# Design review: a minibinder against a Dendrobium RNase H domain protein

The target is an RNase H type-1 domain-containing protein from Dendrobium, and the sequence may represent just one domain.

Target sequence: MVKWIKPKPPYVKLNTDGSLGPNGAGAGGIIRNNNGIVLATFATPIYCRSAIQAEINALILGLQVCSNLGFNFIWIEVDAALLIQIISNAIPGNPENYYRIRKLKLSLTKFHYHISHIFREANSCADWLAKYGCDSTSYEDLNINNLHPLLLGMILLDNSGLPYIRYG

Starting 80-residue minibinder: MKKKIRKRIRKANRIRQIQVLFALRIVLEMAYKYVMKAIKAKGDEERMKHLEFVESLLKIASKLLKELIKLVKEEKEAEQ

Backbone model:
């Protein structure tokens, strides 16, 4: 079973996801502290040609939000294992993504970070925000006092340690 | 002054009730999905795994329901 886990101090946890839908791509992310309190969310349409490009763009945007809010210790979770391999230099990535990957790696140098894989099922808040971004017309820095009730429900469940099953 | 604080408490309570209702809906929908997977399971090990997950989800649902009932009772008391 897998679940979303609260970060340990001094880290905040950044969950991001990119979505490539029939009508366009979206990026979404959520930043939470060690008590599971939401510090920021974002959702936006993005321009990209592949799922991995959507994931890279979503993480870059999430890092920009973290930088703007002054977070220096970040635990990053993404559901794209390929992205983690690229960041760890286990693989070079597709050449068409060279400048995106370079930008991402430069952005990471600003932080003390850990990065780990999270299964898509346990990344439900970020997944929802990315899909919401696909249908949006512009970047939204969603007001944490007026979040969609479905997202609020997902946040509550993450804080409660809702488990998910993964099968082969 | 006291009226303004009471209004804020009622609004926060109603927002929390909605949040809990959506969480409960999510959990119950997931439990239904995994009951269906248990029905379709081809082996005892797979079926048991699904049923154990359903049990975990129903425990979470029970806690959410208890919290919801508490919030409704607190709202009624604040109106008196």
């Amino acid at each position: 079973m897998v679940k979303w886990i609260k970060p340990k101090p001094p880290y905040v946890k950044l969950n991001t996801d990119g979505s490539l839908g029939p009508n366009g791509a979206g990026a979404g992310g959520i930043i939470r502290n060690n008590n599971g309190i939401v510090l920021a969310t974002f959702a936006t349409p993005i321009y990209c040609r592949s799922a991995i490009q959507a994931e890279i763009n979503a993480l870059i945007l999430g890092l920009q939000v973290c930088s703007n809010l002054g977070f220096n210790f970040i635990w990053i979770e993404v559901d794209a294992a390929l992205l983690i391999q690229i960041i760890s230099n286990a693989i070079p990535g597709n050449p068409e993504n060279y400048y995106r990957i370079r930008k991402l790696k430069l952005s990471l140098t600003k932080f003390h970070y850990h990065i780990s894989h999270i299964f898509r099922e346990a990344n439900s808040c970020a997944d929802w925000l990315a899909k919401y971004g696909c249908d949006s017309t512009s970047y939204e820095d969603l007001n944490i006092n007026n979040l969609h009730p479905l997202l609020l429900g997902m946040i509550l469940l993450d804080n409660s340690g809702l488990p998910y099953i993964r099968y082969g | 002054m006291k009226k303004k604080i009471r209004k804020r408490i009622r609004k926060a309570n109603r927002i929390r009730q909605i949040q809990v209702l959506f969480a409960l809906r999510i959990v119950l929908e997931m439990a239904y999905k995994y009951v269906m997977k248990a029905i379709k399971a081809k082996g005892d090990e797979e079926r048991m795994k699904h049923l154990e997950f359903v049990e975990s989800l129903l425990k979470i649902a029970s806690k959410l329901l208890k919290e919801l009932i508490k919030l409704v009772k607190e709202e009624k008391e604040a109106e008196q």

The target's site combines a largely nonpolar helical surface, from Pro149 to Ser160, with the following loop, from Gly161 to Tyr167, and nearby Met1 and Lys3. Binder helix 1 covers the helical surface and reaches the loop, while helix 2 lies mainly against the loop.

All structures and outcomes here are computed, with each change judged from a predicted interface and not from experiment. Each design is made from and compared with the template, the best design so far.

## 1. V27T and M30F

With V27T and M30F in helix 1, the design underperforms the starting template in silico. Binder Val27 originally meets target Leu157, and Met30 meets target Tyr164, but the variant cannot be placed reliably. A hydroxyl beside leucine, or a rigid ring replacing flexible methionine, may disturb the fit.

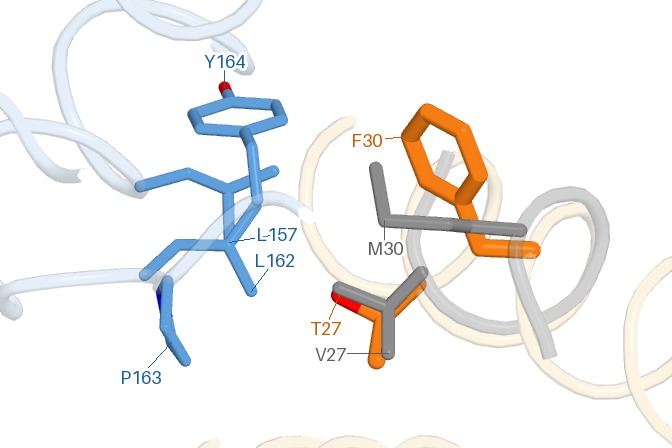
M30F and V27T near target Leu157, Leu162 and Tyr164, with old side chains gray, new ones orange and target residues blue. These views use one predicted model apiece and draw its polar contacts as dashes; some don't hold up in repeat predictions, and the text doesn't count them.

## 2. F22L and F53Y

Pairing F22L with F53Y underperforms in silico. In the template, Phe22 covers target Pro149 and Leu150, while Phe53 rests against target Met1, Pro163, Tyr164 and Ile165. The new binding geometry is uncertain, so a smaller surface at 22 and an added hydroxyl at 53 both remain possible causes.

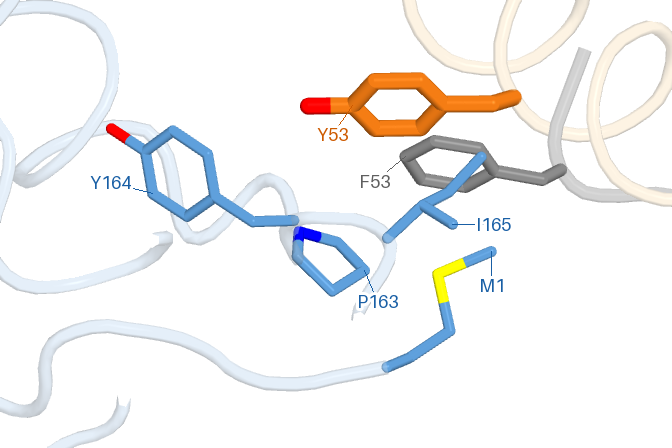
F53Y beside target Met1, Pro163, Tyr164 and Ile165.

## 3. R16W and Y34L

R16W and Y34L give a design that underperforms in silico. On binder helix 1, Arg16 only grazes target Leu156, and Tyr34 leans on target Ile165. No dependable complex emerges after the changes. Tryptophan may be too bulky, or leucine too short to replace the tyrosine ring.

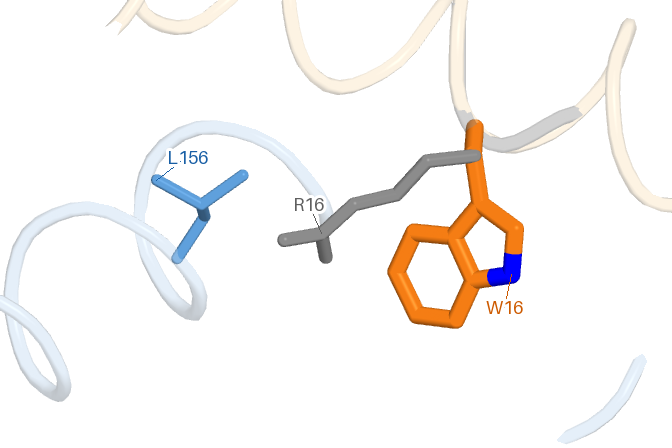
R16W near target Leu156, with the variant overlaid on the template's pose.

## 4. R16K, I26V and M30F

Together, R16K, I26V and M30F underperform in silico. Binder Ile26 spans target Leu150, Gly153 and Leu157, so the shorter valine could leave a gap, although the variant's placement is unresolved. M30F, which alters the contact with target Tyr164, is shared with design 1, but neither design isolates it.

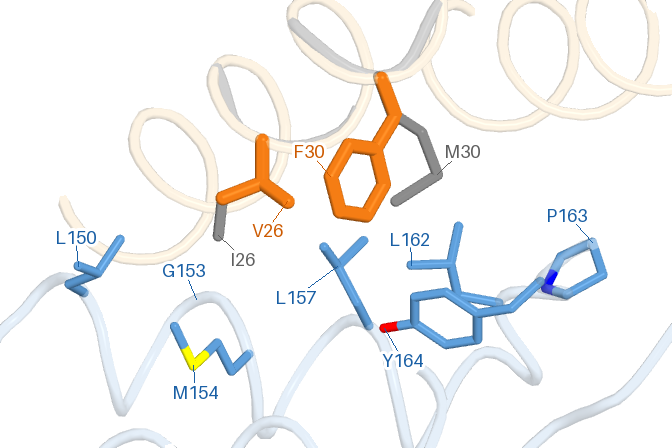
I26V and M30F superimposed on the template's pose, near target Leu150, Gly153, Leu157 and Tyr164.

## 5. V27A and S56E

The design carrying V27A and S56E outperforms the template in silico. Ala27 keeps only a light touch on target Leu157, while Glu56 reaches target Pro163, where serine had no steady partner. Binder Leu57 and Leu64 also gain contacts with target Leu162 and Leu156, respectively. The smaller residue at 27 may let helix 2 settle closer, or glutamate's longer chain may supply useful packing. Both changes enter the template.

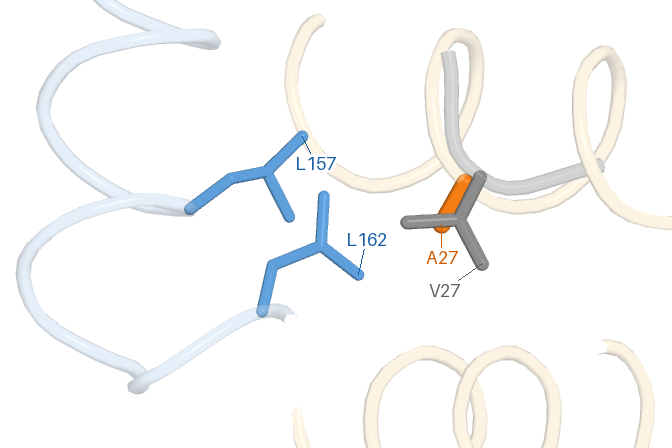
V27A beside target Leu157 and Leu162.

## 6. I18A, Q19M and K63R

Combining I18A, Q19M and K63R underperforms the new template by a wide margin in silico. Binder Ile18 had met target Pro149, and Gln19 had lain against target Leu152 and Leu156, hydrogen bonding to the Leu152 backbone. Methionine cannot donate that bond and alanine offers less surface, which may explain why no reliable complex is predicted. Binder Lys63 had no lasting contact to lose.

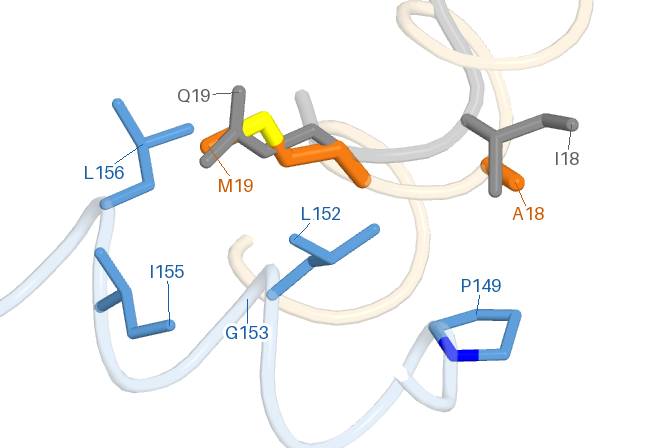
Q19M and I18A near target Pro149, Leu152 and Leu156.

## 7. F22Q, E52R and F53H

With F22Q, E52R and F53H, the design greatly underperforms in silico. Both binder phenylalanines give way to more polar residues, and a marginal contact between Glu52 and target Met1 is also at stake. The variant has no settled position. Reduced hydrophobic cover over target Pro149 and Leu150, or over the loop, is a plausible cause.

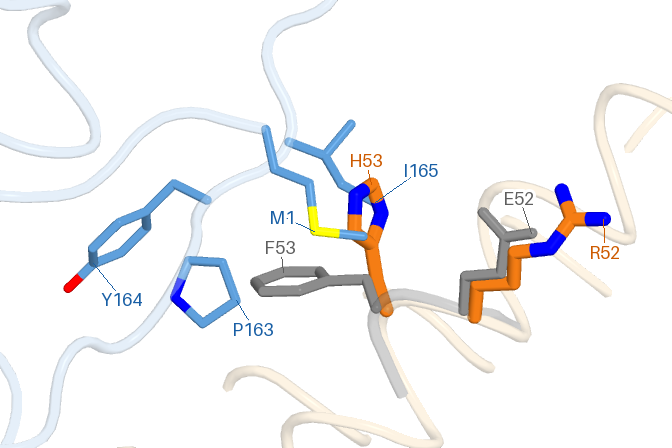
F53H and E52R laid onto the template's pose, near target Met1, Pro163, Tyr164 and Ile165.

## 8. V20S and I60V

V20S with I60V underperforms in silico. Binder Ser20 brushes target Leu156 just as valine did, and Val60 retains the contact with target Leu162. Both changes remove nonpolar surface, but the contacts themselves do not explain the result.

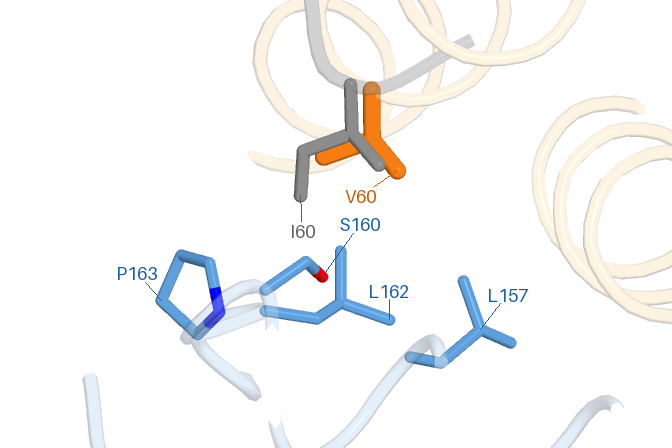
I60V among target Leu157, Ser160, Leu162 and Pro163.

## 9. F22K, H50V and I60Y

The combination of F22K, H50V and I60Y underperforms heavily in silico. The replaced residues had engaged target Pro149 and Leu150, Tyr167, and Leu162, respectively, and their successors cannot be positioned with confidence. A charge on the nonpolar patch, loss of the histidine ring or crowding by tyrosine could each contribute.

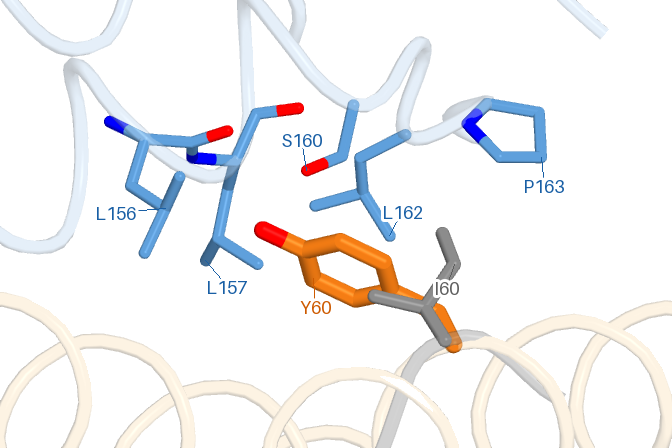
I60Y overlaid on the template's pose, near target Leu156, Ser160 and Leu162.

## 10. R16F and Q19F

Introducing R16F and Q19F makes the design underperform sharply in silico. Both binder positions border target Leu156 in the template, yet adding aromatic rings yields no trustworthy arrangement. As in design 6, the side chain that hydrogen bonds to target Leu152 is gone, suggesting that hydrophobic bulk is a poor substitute.

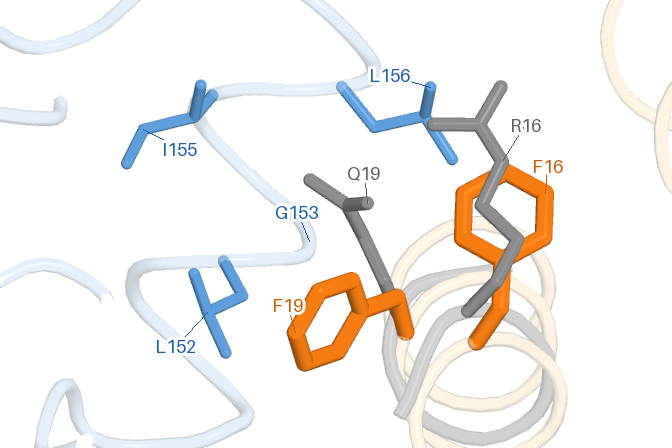
Q19F and R16F near target Leu152, Gly153 and Leu156.

## 11. I18L, H50S and F53I

I18L, H50S and F53I together underperform in silico. Binder Leu18 still meets target Pro149, but Ser50 only skims target Ile165 and Tyr167, and Ile53 keeps the loop contacts while losing target Met1. Binder Ile26 also loses target Gly153. There are gains, including a hydrogen bond from binder Tyr34 to the target Ile165 backbone, but they apparently fail to offset the thinner packing.

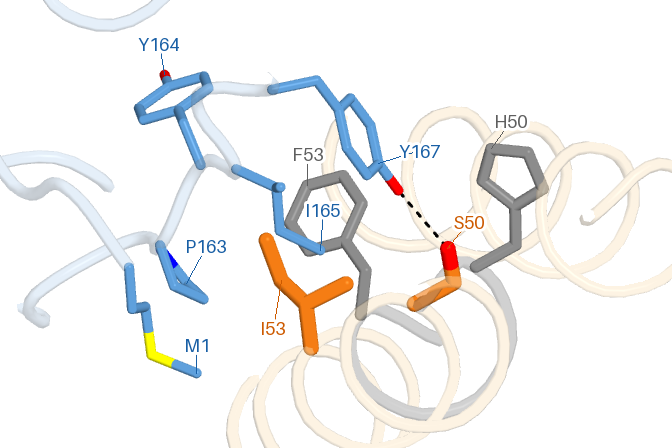
F53I and H50S beside target Met1, Pro163, Ile165 and Tyr167.

## 12. A23I, L57Y and L64V

A design with A23I, L57Y and L64V strongly underperforms in silico. Template Ala23 nestles against target Gly153, Leu156 and Leu157. Glycine allows a close helix approach, which isoleucine probably obstructs. The variant's docking is uncertain, however, and the other changes could disrupt the contacts of binder Leu57 with target Leu162 and binder Leu64 with target Leu156.

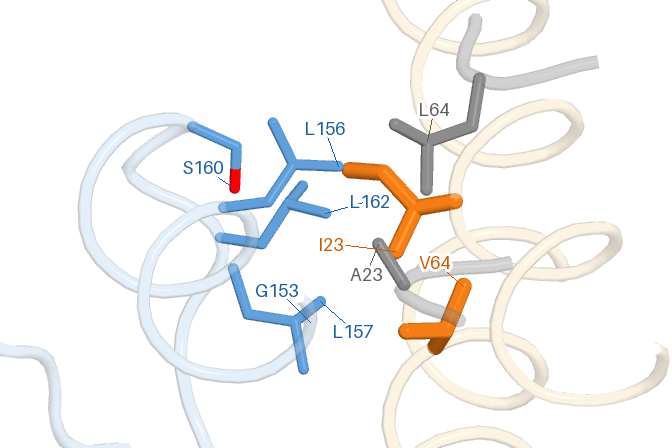
A23I and L64V near target Gly153, Leu156 and Leu157.

## 13. A23M and K37L

A23M plus K37L underperforms by a large margin in silico. Binder Lys37 had only a glancing contact with target Tyr167, so suspicion falls more on the enlarged residue facing target Gly153. No credible complex is available to confirm this, but together with design 12 it suggests little room at position 23, even for a flexible chain.

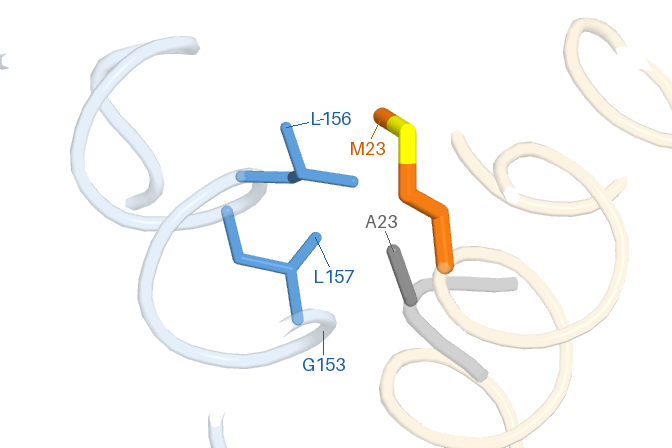
A23M facing target Gly153, Leu156 and Leu157.

## 14. K37Y, E56Y and L57A

With K37Y, E56Y and L57A, the design underperforms in silico. Binder Tyr37 makes fuller contact with target Tyr167, Tyr56 stays on target Pro163, and Tyr34 gains a hydrogen bond to that proline's backbone. However, binder Ala57 no longer reaches target Leu162, and Phe53 loses target Tyr164. These packing losses may outweigh the added aromatic surface.

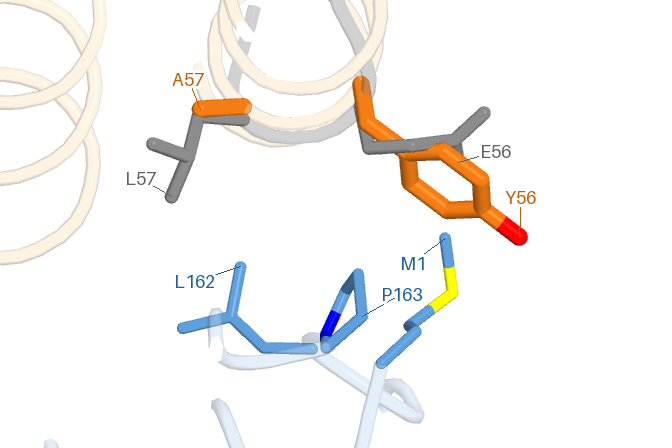
E56Y and L57A near target Met1, Leu162 and Pro163.

## 15. Q19Y and F22W

The pair Q19Y and F22W greatly underperforms in silico. Larger rings replace the binder residues that met target Pro149, Leu150, Leu152 and Leu156, leaving the binding mode undefined. Crowding is possible, as is loss of the backbone hydrogen bond, since tyrosine is unlikely to place its donor where glutamine does.

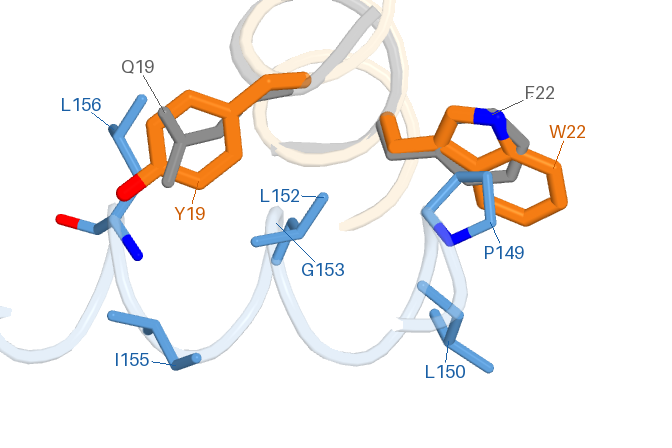
Q19Y and F22W near target Pro149, Leu150, Leu152 and Leu156.

## 16. F22I, Y34N and H50N

Making F22I, Y34N and H50N together underperforms in silico. Binder Ile22 retains target Pro149 and Leu150 and adds Gly153, but Ile18 loses target Pro149 and Ile26 loses target Gly153. At the loop, Asn34 scarcely reaches target Ile165 and Tyr167, Asn50 only grazes Tyr167, and Glu56 shifts from target Pro163 to Met1. Short amides seem to cover this loop less well than rings.

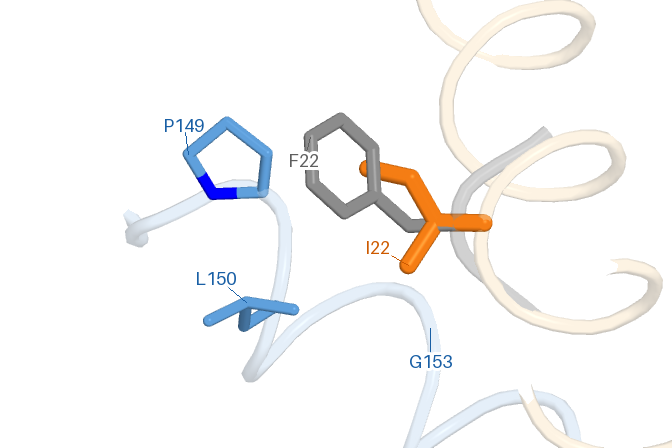
F22I against target Pro149, Leu150 and Gly153.

## 17. G43S and F53A

G43S with F53A outperforms the template in silico. Position 43, in the binder's loop, has no steady target contact before or after. Ala53 keeps only target Ile165 from phenylalanine's broad footprint, but binder Lys49 and His50 now also meet Ile165, and Tyr34 hydrogen bonds to its backbone.

Removing the ring may let these neighbours close in, though a contribution from Ser43 cannot be excluded. Design 11 gains the same hydrogen bond while giving up His50, so that bond alone does not ensure improvement. Both changes are carried forward.

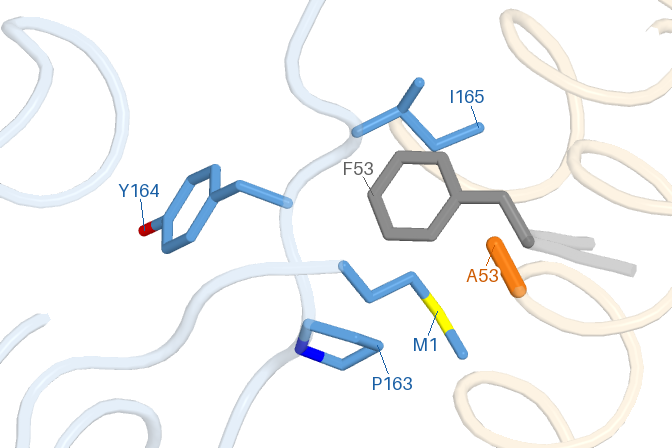
F53A beside target Met1, Pro163, Tyr164 and Ile165.

## 18. F22Y, R25Q and L57I

With F22Y, R25Q and L57I, the design outperforms the updated template in silico. Binder Tyr22 preserves the aromatic cover on target Pro149 and Leu150, Ile57 keeps target Leu162 and Pro163, and Gln25 gives up arginine's faint contact with target Leu150. Elsewhere, binder Ala53 gains target Met1, while Val20 loses target Leu156. These modest shifts do not clearly explain the gain. All three changes are kept.

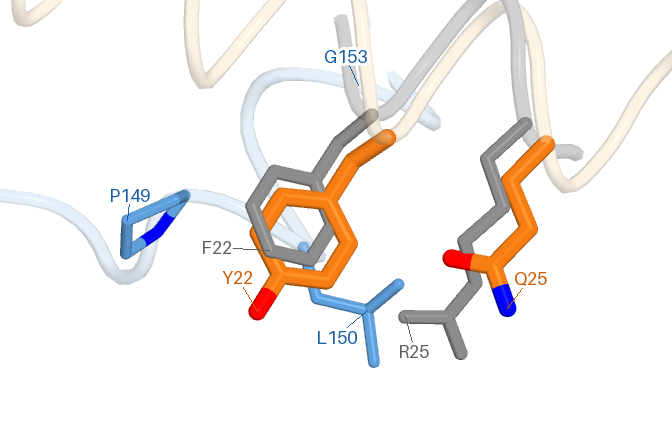
F22Y and R25Q near target Pro149, Leu150 and Gly153.

## The resulting binder

Design 18 is the best overall. It carries F22Y, R25Q, V27A, G43S, F53A, S56E and L57I, far outperforms the start in silico, and has a confidently predicted interface.

Final sequence: MKKKIRKRIRKANRIRQIQVLYALQIALEMAYKYVMKAIKAKSDEERMKHLEAVEEILKIASKLLKELIKLVKEEKEAEQ

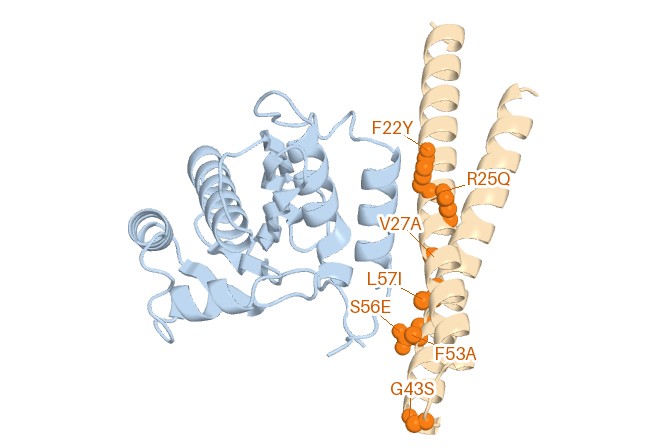
The final complex, with the target pale blue, the binder pale orange and side chains that differ from the start shown as orange spheres.

## What this target wants from a binder

Every design combines changes, so preferences at individual positions are inferences. Along the target's helical surface, the predictions favor binder Gln19 for its hydrogen bond to the Leu152 backbone, a small Ala23 opposite Gly153, and tyrosine or phenylalanine at 22 over Pro149 and Leu150. Binder Ile18, Ile26 and Leu64 supply the surrounding hydrophobic packing, and alanine suffices at 27.

At the target loop, they favor substantial nonpolar side chains around Leu162, provided by binder Met30, Ile57 and Ile60. Rings that can hydrogen bond suit the far end, where binder Tyr34 bonds to the target Ile165 backbone and His50 to target Tyr167. Alanine at 53 fits alongside them. Binder Glu56 lies against target Met1 and Pro163 and forms a salt bridge with target Lys3 in the final model.

The predictions argue against enlarging binder Ala23, replacing Gln19 with a hydrophobic or aromatic residue, putting lysine or glutamine at 22, or trading the rings at 34 and 50 for smaller side chains. Overall, they favor close fit and well-placed hydrogen bonds over added bulk.